Client: The target is bacterial ferrous iron transport protein A: MSGFVRHRPHRDEEGETNLAALAPGVAARVLHLYGGRELVTRLAALGFTPGTEVRVEQNFGRGPLIVNLRGTRLALGRRESGRVHVLPLE

The starting nanobody, numbered sequentially along its chain, is: QVQLQESGGGLVQPGGSLRLSCIASGRTFSILAVGWFRQVPGKERTFVSGILMDDGRTYYVNSVKGRFTISRDRAKNTVYLQMNSLKPEDTAVYYCAATLYGDFRRYWGQGTQVTVSS

Predicted complex (target, then binder):
């Protein structure tokens, strides 16, 4: 049954991944940005810098993600979310 | 702003062990995370293991869990990867990488070859 997680087995410590791959509710630490200079500059200007904590609030597998970045909620396109590499904290 | 140097690679038989070292110099107090990656010819580098330097949280891909252990020695600015129960599939060039707070570049070492063969 989806949505029931009694025991926290493993999983959030598998390693570096991207925001688009994270389930809702997962917090992570921004580690690296992939992309051309313009995209990286835009993501950095939004606050996705190495060391920043981000939480995925919505991710339906299609369309944009809603993330919480330092207490600010923002919509981030799926392509851009795939360029924000993170280490999961939870 | 950070230089990394790997060591400890070599030729080992299946079931053997190696310990890789990644020594950092430069602005080491700014290091957020250190990771180990590996690359076989013709393929992209893939994540193996990582450590967050502030709280020591560790990460492993499933294929190495229980066999590899990442650790740090803050006094020596060194991160280790203990590799036990090595398999031929572990044969690759191993790279350490560092990410610094607020720095958009990822810093890489030169790589160290690990070869596991009979």

Consultant: All structures and binding changes here are computational predictions, and none is confirmed by measurement.

Client: The first trial changes the binder's leucine 52 to phenylalanine in CDR2 and threonine 99 to aspartate in CDR3. What happens?

Consultant: Computed binding goes up sharply, and this becomes the current lead. Leu52 rests against the target's Leu87, while the larger Phe52 ring also reaches Arg29 and Leu31, plausibly covering more nonpolar surface. Position 99 keeps its contact with target Leu31, although aspartate brings a negative charge near target Glu16. Elsewhere, the binder's Asn62 and Tyr101 gain hydrogen bonds and Gly102 loses one. This trial alone cannot divide the credit between the mutations.

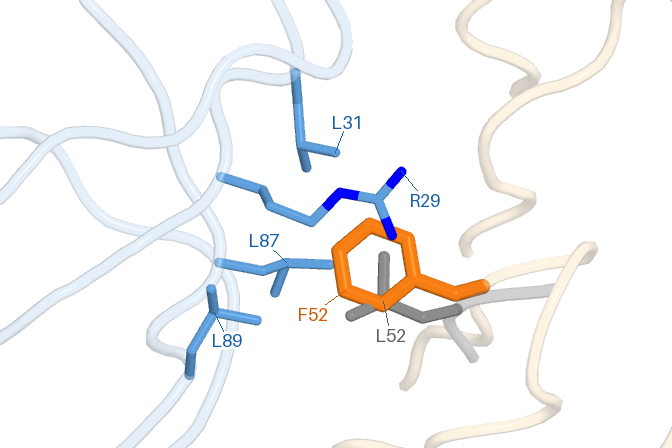
Leucine 52 to phenylalanine, with the old side chain gray, the new one orange, and target Arg29, Leu31, Leu87 and Leu89 blue. Only one of the repeated predictions is pictured each time, with dashes for its possible hydrogen bonds; the description keeps to bonds found in a majority of the models.

Client: What about leucine 32 to tryptophan in CDR1, with aspartate 103 to threonine in CDR3?

Consultant: Predicted binding is far weaker. In the current lead, Leu32 nestles against the target's Leu31, Pro50 and Gly51, while Asp103 only grazes Pro50. The variant has no reliable placement on the target. Tryptophan may be too bulky there, but either mutation could be responsible.

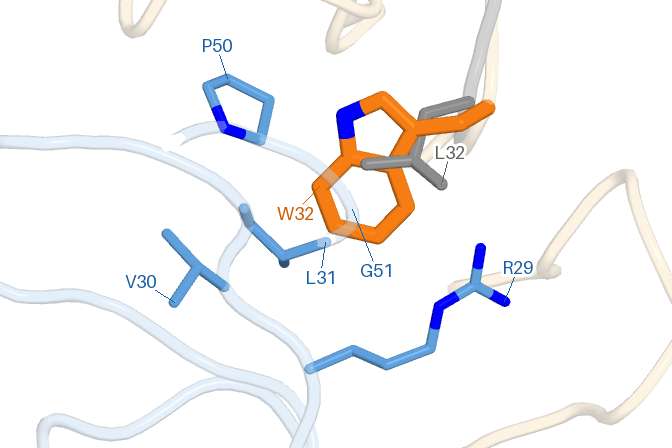
Leucine 32 to tryptophan, overlaid on the earlier pose beside target Leu31, Pro50 and Gly51.

Client: And phenylalanine 52 to tyrosine with tyrosine 59 to proline, both in CDR2?

Consultant: The calculation strongly disfavors the pair, and the binding geometry becomes uncertain. Tyr59 lies against target Gly15, Leu87 and Pro88 and hydrogen-bonds to the Pro88 backbone. Proline removes that aromatic side chain and may distort the strand, while Tyr52 adds a hydroxyl near the target's leucines. Both are plausible costs.

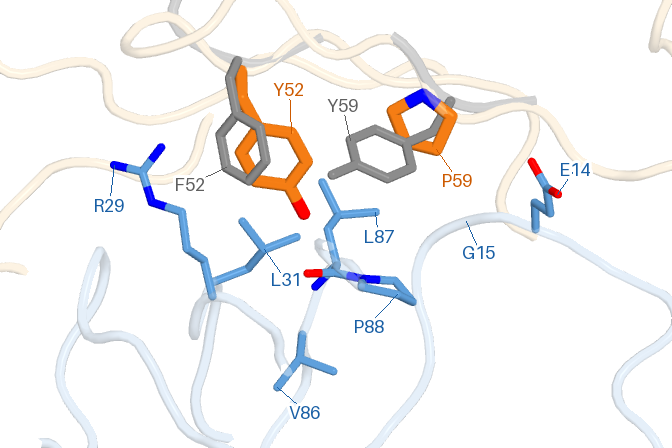
Phenylalanine 52 to tyrosine and tyrosine 59 to proline, overlaid on the earlier pose near target Gly15, Arg29, Leu31, Leu87 and Pro88.

Client: How does leucine 32 to valine fare on its own?

Consultant: It is predicted to destabilize the complex greatly. The shorter side chain still meets target Pro50 but no longer reaches Leu31 or Gly51. Other contacts shift, and even a new salt bridge from binder Asp55 to target Arg29 does not compensate. Being hydrophobic seems insufficient here without leucine's reach and shape.

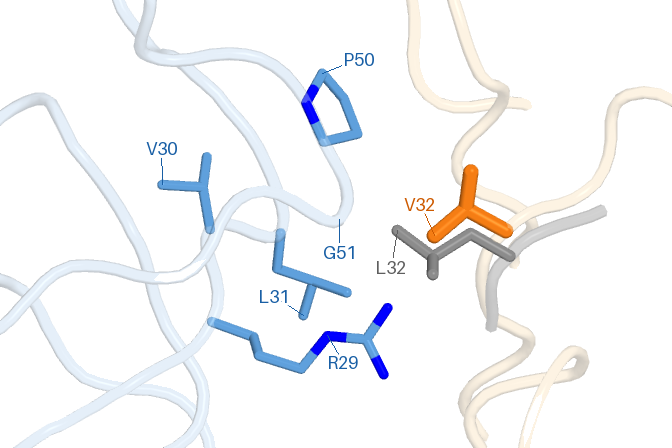
Leucine 32 to valine, with target Leu31, Pro50 and Gly51.

Client: What comes of aspartate 99 to phenylalanine plus arginine 105 to asparagine, both in CDR3?

Consultant: Computed binding goes down steeply. Asp99 sits against target Leu31, and Arg105 just brushes target His32. The variant's contacts cannot be assigned with confidence. Phenylalanine removes the like charge near target Glu16, but its ring may not fit, and the second mutation could also contribute.

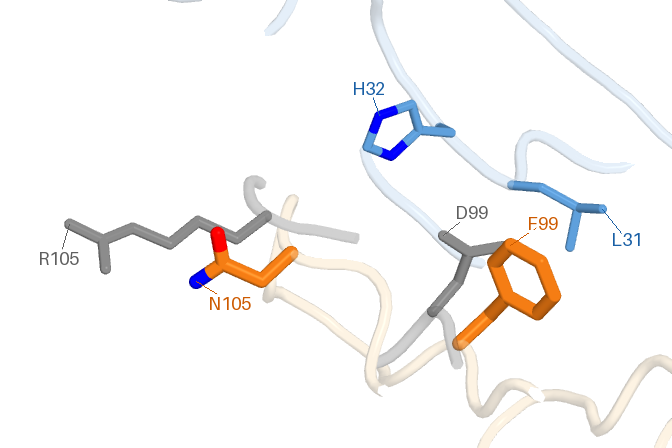
Aspartate 99 to phenylalanine and arginine 105 to asparagine, with target Leu31 and His32.

Client: And alanine 33 to serine in CDR1, together with arginine 105 to glutamate?

Consultant: The predicted effect is positive, so both mutations join the current lead. Before and after, position 33 makes only glancing contact with target Leu31, as does position 105 with target His32. The contacts do not explain the gain, and neither the added hydroxyl nor the charge reversal can be credited alone.

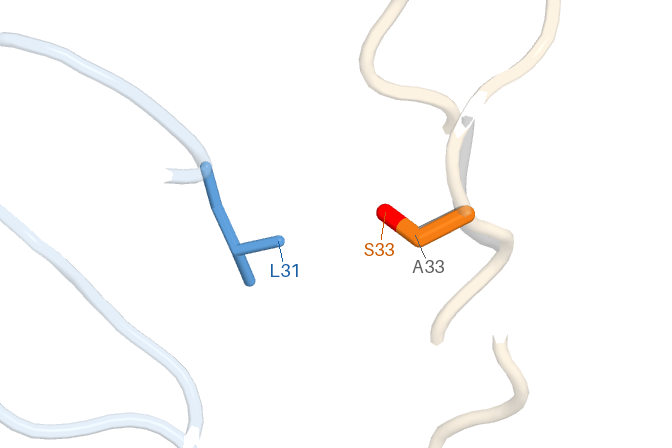
Alanine 33 to serine, beside target Leu31.

Client: What does phenylalanine 52 to glutamine do?

Consultant: It makes predicted binding much weaker. The ring spans target Arg29, Leu31 and Leu87, and with glutamine no dependable bound arrangement emerges. A flexible, polar amide is probably a poor substitute for a flat hydrophobic face against leucines and the carbon chain of an arginine.

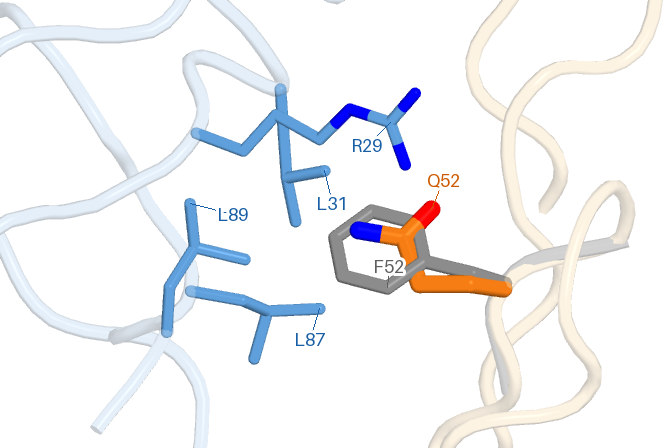
Phenylalanine 52 to glutamine, overlaid on the earlier pose among target Arg29, Leu31, Leu87 and Leu89.

Client: How about phenylalanine 104 to tyrosine, in CDR3?

Consultant: Computed binding is essentially unchanged, and the current lead keeps Phe104. Both residues hydrogen-bond through their backbone to target His32 and lie against Leu33, Ala44, Thr49 and Pro50. Tyrosine gives up the contact with target Val40. The site appears to tolerate the hydroxyl without benefiting from it.

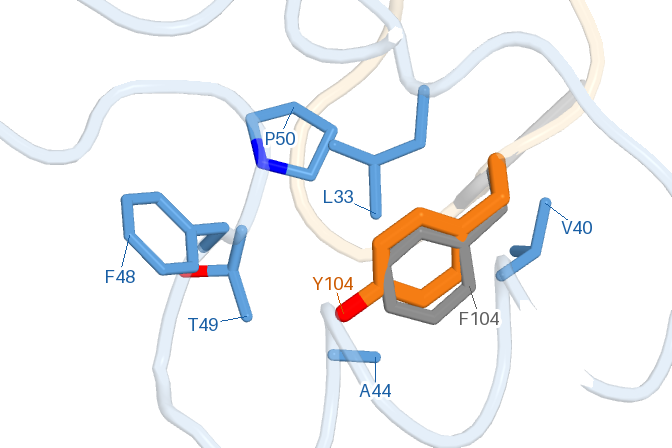
Phenylalanine 104 to tyrosine, with target Leu33, Val40, Ala44, Thr49 and Pro50.

Client: And arginine 57 to leucine, in CDR2?

Consultant: The predicted effect is strongly negative. Arg57 runs along target Leu89 and hydrogen-bonds to its backbone, whereas Leu57 hardly reaches it. Pairing leucine with leucine may sound attractive, but this position seems to depend on arginine's length and perhaps its polar tip.

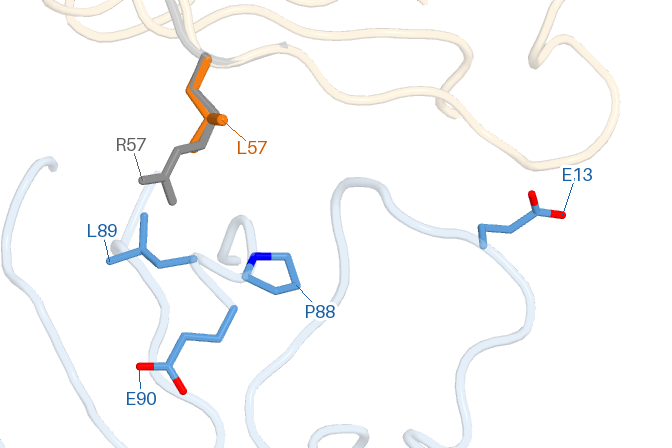
Arginine 57 to leucine, near target Pro88, Leu89 and Glu90.

Client: What happens with aspartate 99 to tyrosine and aspartate 103 to serine?

Consultant: Together they are heavily disfavored by the calculation, which finds no convincing way to seat the variant. Asp103 is peripheral, only skimming target Pro50, while Asp99 presses against target Leu31. Crowding by a ring at 99 is therefore my suspicion, though losing the negative charges may also matter.

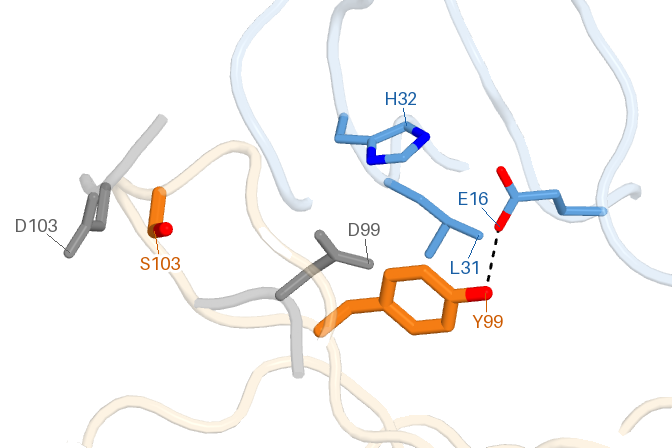
Aspartate 99 to tyrosine and aspartate 103 to serine, with target Glu16, Leu31 and His32.

Client: What about aspartate 103 to valine alone?

Consultant: Predicted binding holds about level, so the mutation is not carried forward. Valine, like aspartate, scarcely meets target Pro50. The binder's Phe52 gains contact with target Leu89, and Gly102 forms a backbone hydrogen bond with Pro50, to no net benefit. This tolerance suggests that the earlier pairs involving 103 suffer mainly from their other mutation.

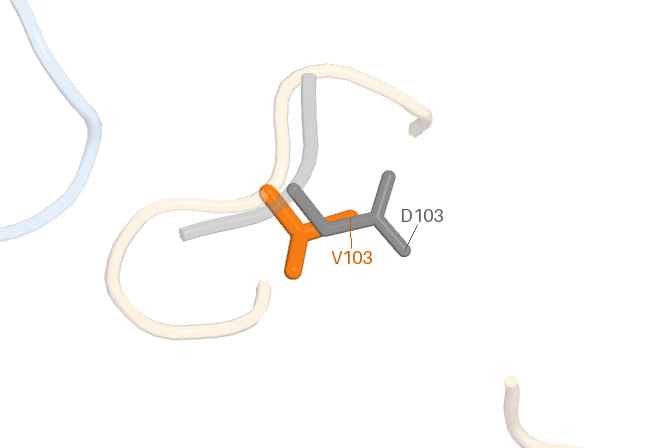
Aspartate 103 to valine, with no target residue close enough to be drawn.

Client: And phenylalanine 104 to leucine?

Consultant: This is predicted to stabilize the complex, and Leu104 enters the current lead. It keeps the backbone hydrogen bond to target His32 and the contact with Ala44, but loses those with Leu33, Val40, Thr49 and Pro50. The contacts alone do not account for the improvement. Perhaps leucine fits with less strain than either aromatic ring.

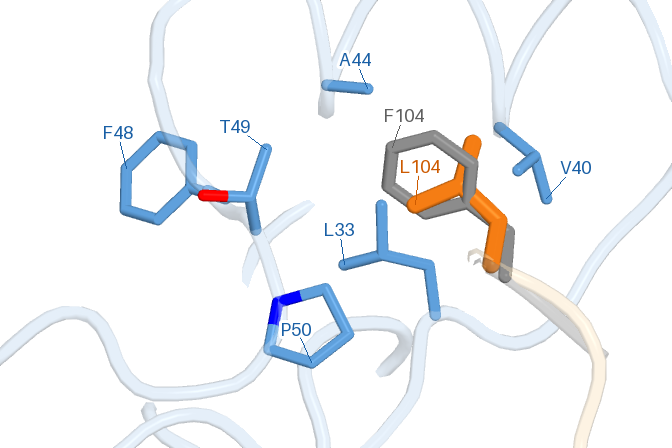
Phenylalanine 104 to leucine, with target Leu33, Val40, Ala44, Thr49 and Pro50.

Client: What does aspartate 99 to threonine do, restoring the starting residue?

Consultant: Computed binding goes down by a wide margin. Threonine keeps the contact with target Leu31 and adds Pro50, while binder Leu32 reaches target Arg29 and Gly102 bonds to the Pro50 backbone. Those gains leave the loss unexplained. Still, this trial isolates position 99 and shows that aspartate matters to the prediction in the current lead, where it is no longer close to target Glu16.

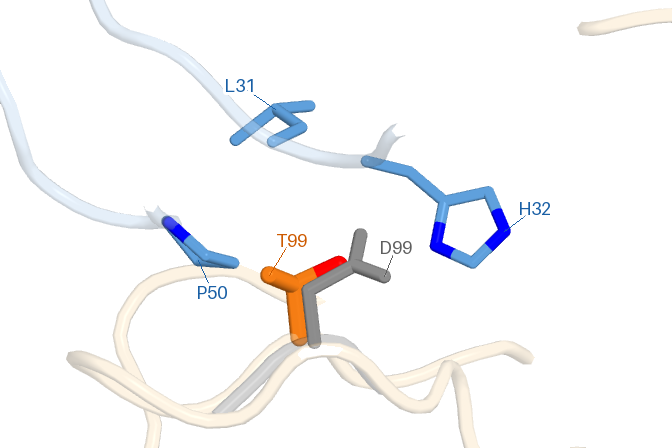
Aspartate 99 to threonine, with target Leu31, His32 and Pro50.

Client: How does phenylalanine 52 to glycine fare?

Consultant: Predicted binding is far weaker, with no trustworthy picture of the complex. Glycine leaves no side chain to cover target Arg29, Leu31 and Leu87, and may loosen CDR2 as well. Alongside the glutamine result, this points to a need for hydrophobic bulk at 52.

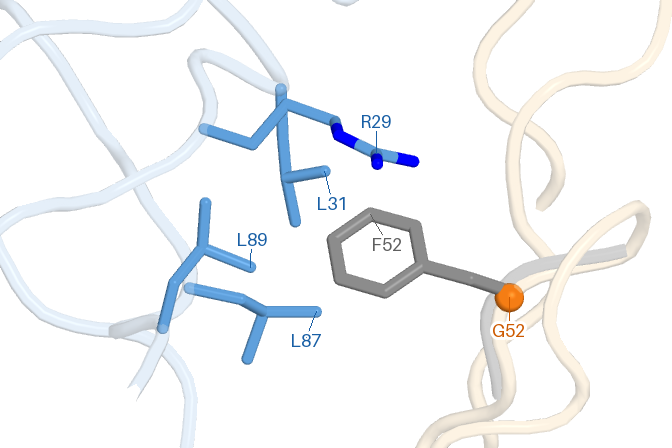
Phenylalanine 52 to glycine, overlaid on the earlier pose among target Arg29, Leu31, Leu87 and Leu89.

Client: And arginine 57 to histidine?

Consultant: The calculation strongly disfavors it. In the current lead, Arg57 still leans on target Leu89, though without the earlier hydrogen bond. His57 makes no lasting contact with the target. Since histidine and leucine are both shorter, reach is a likelier common explanation than that bond, and charge may contribute.

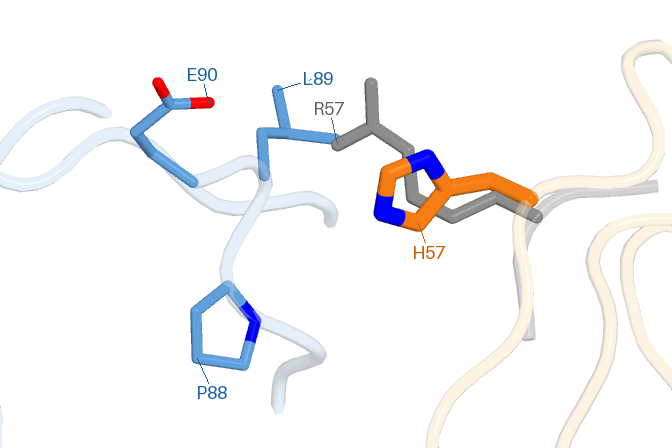
Arginine 57 to histidine, near target Pro88, Leu89 and Glu90.

Client: What about serine 33 to glycine with aspartate 99 to tyrosine?

Consultant: The pair has a large negative predicted effect. Ser33 lightly touches target Leu31 and Asp99 rests against it, but the variant's placement is too uncertain to compare. Crowding at 99 would again fit, although glycine could also unsettle CDR1.

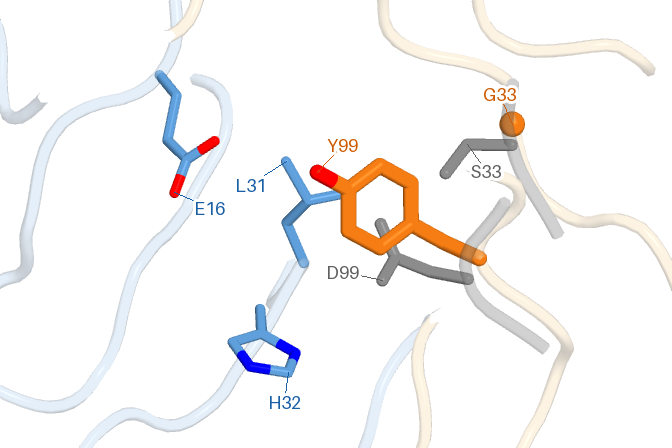
Serine 33 to glycine and aspartate 99 to tyrosine, with target Glu16, Leu31 and His32.

Client: Which design comes out best overall?

Consultant: It combines alanine 33 to serine, leucine 52 to phenylalanine, threonine 99 to aspartate, phenylalanine 104 to leucine and arginine 105 to glutamate. Its predicted binding is far stronger than the starting nanobody's, and its interface is modelled with confidence.

Its sequence is: QVQLQESGGGLVQPGGSLRLSCIASGRTFSILSVGWFRQVPGKERTFVSGIFMDDGRTYYVNSVKGRFTISRDRAKNTVYLQMNSLKPEDTAVYYCAADLYGDLERYWGQGTQVTVSS

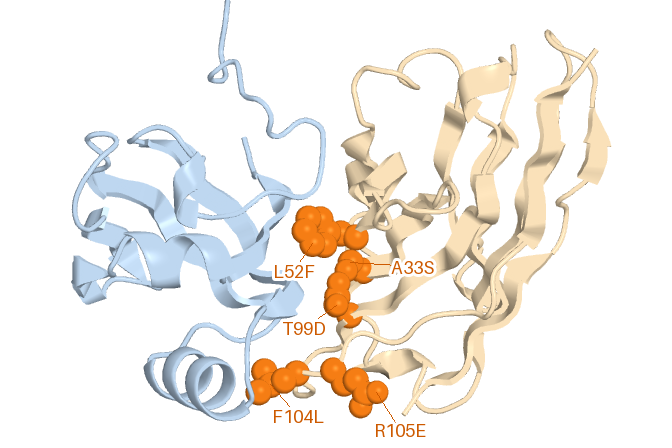
The whole final complex, with the target pale blue, the binder pale orange and side chains that differ from the start as orange spheres.

Client: So what does this target want from a binder?

Consultant: The predictions favor well-fitted hydrophobic cover around the target's Leu31 and Leu87, supplied by phenylalanine at binder position 52 and leucine at 32. They also favor a long arginine at 57 to reach target Leu89, aspartate over threonine at 99, and leucine over an aromatic ring at 104, beside target Ala44. Ser33 and Glu105 help as a pair, while 103 accepts aspartate or valine.

Around that core, the modelled binder forms salt bridges from Asp54 to target Arg29 and from Arg106 to target Glu16. Its Tyr59 bonds to the target's Pro88 backbone, and its Phe47 and Tyr101 add packing. None of these is mutated alone, so their individual worth is uncertain.

The calculations argue against shortening 32 or 57 and against glutamine or glycine at 52. Aromatic rings at 99, tryptophan at 32 and proline at 59 also look unfavorable, though that evidence comes only from paired mutations. Avoid judging a design by added contacts alone: at both 99 and 104, the predictions favor a side chain that touches less of the target.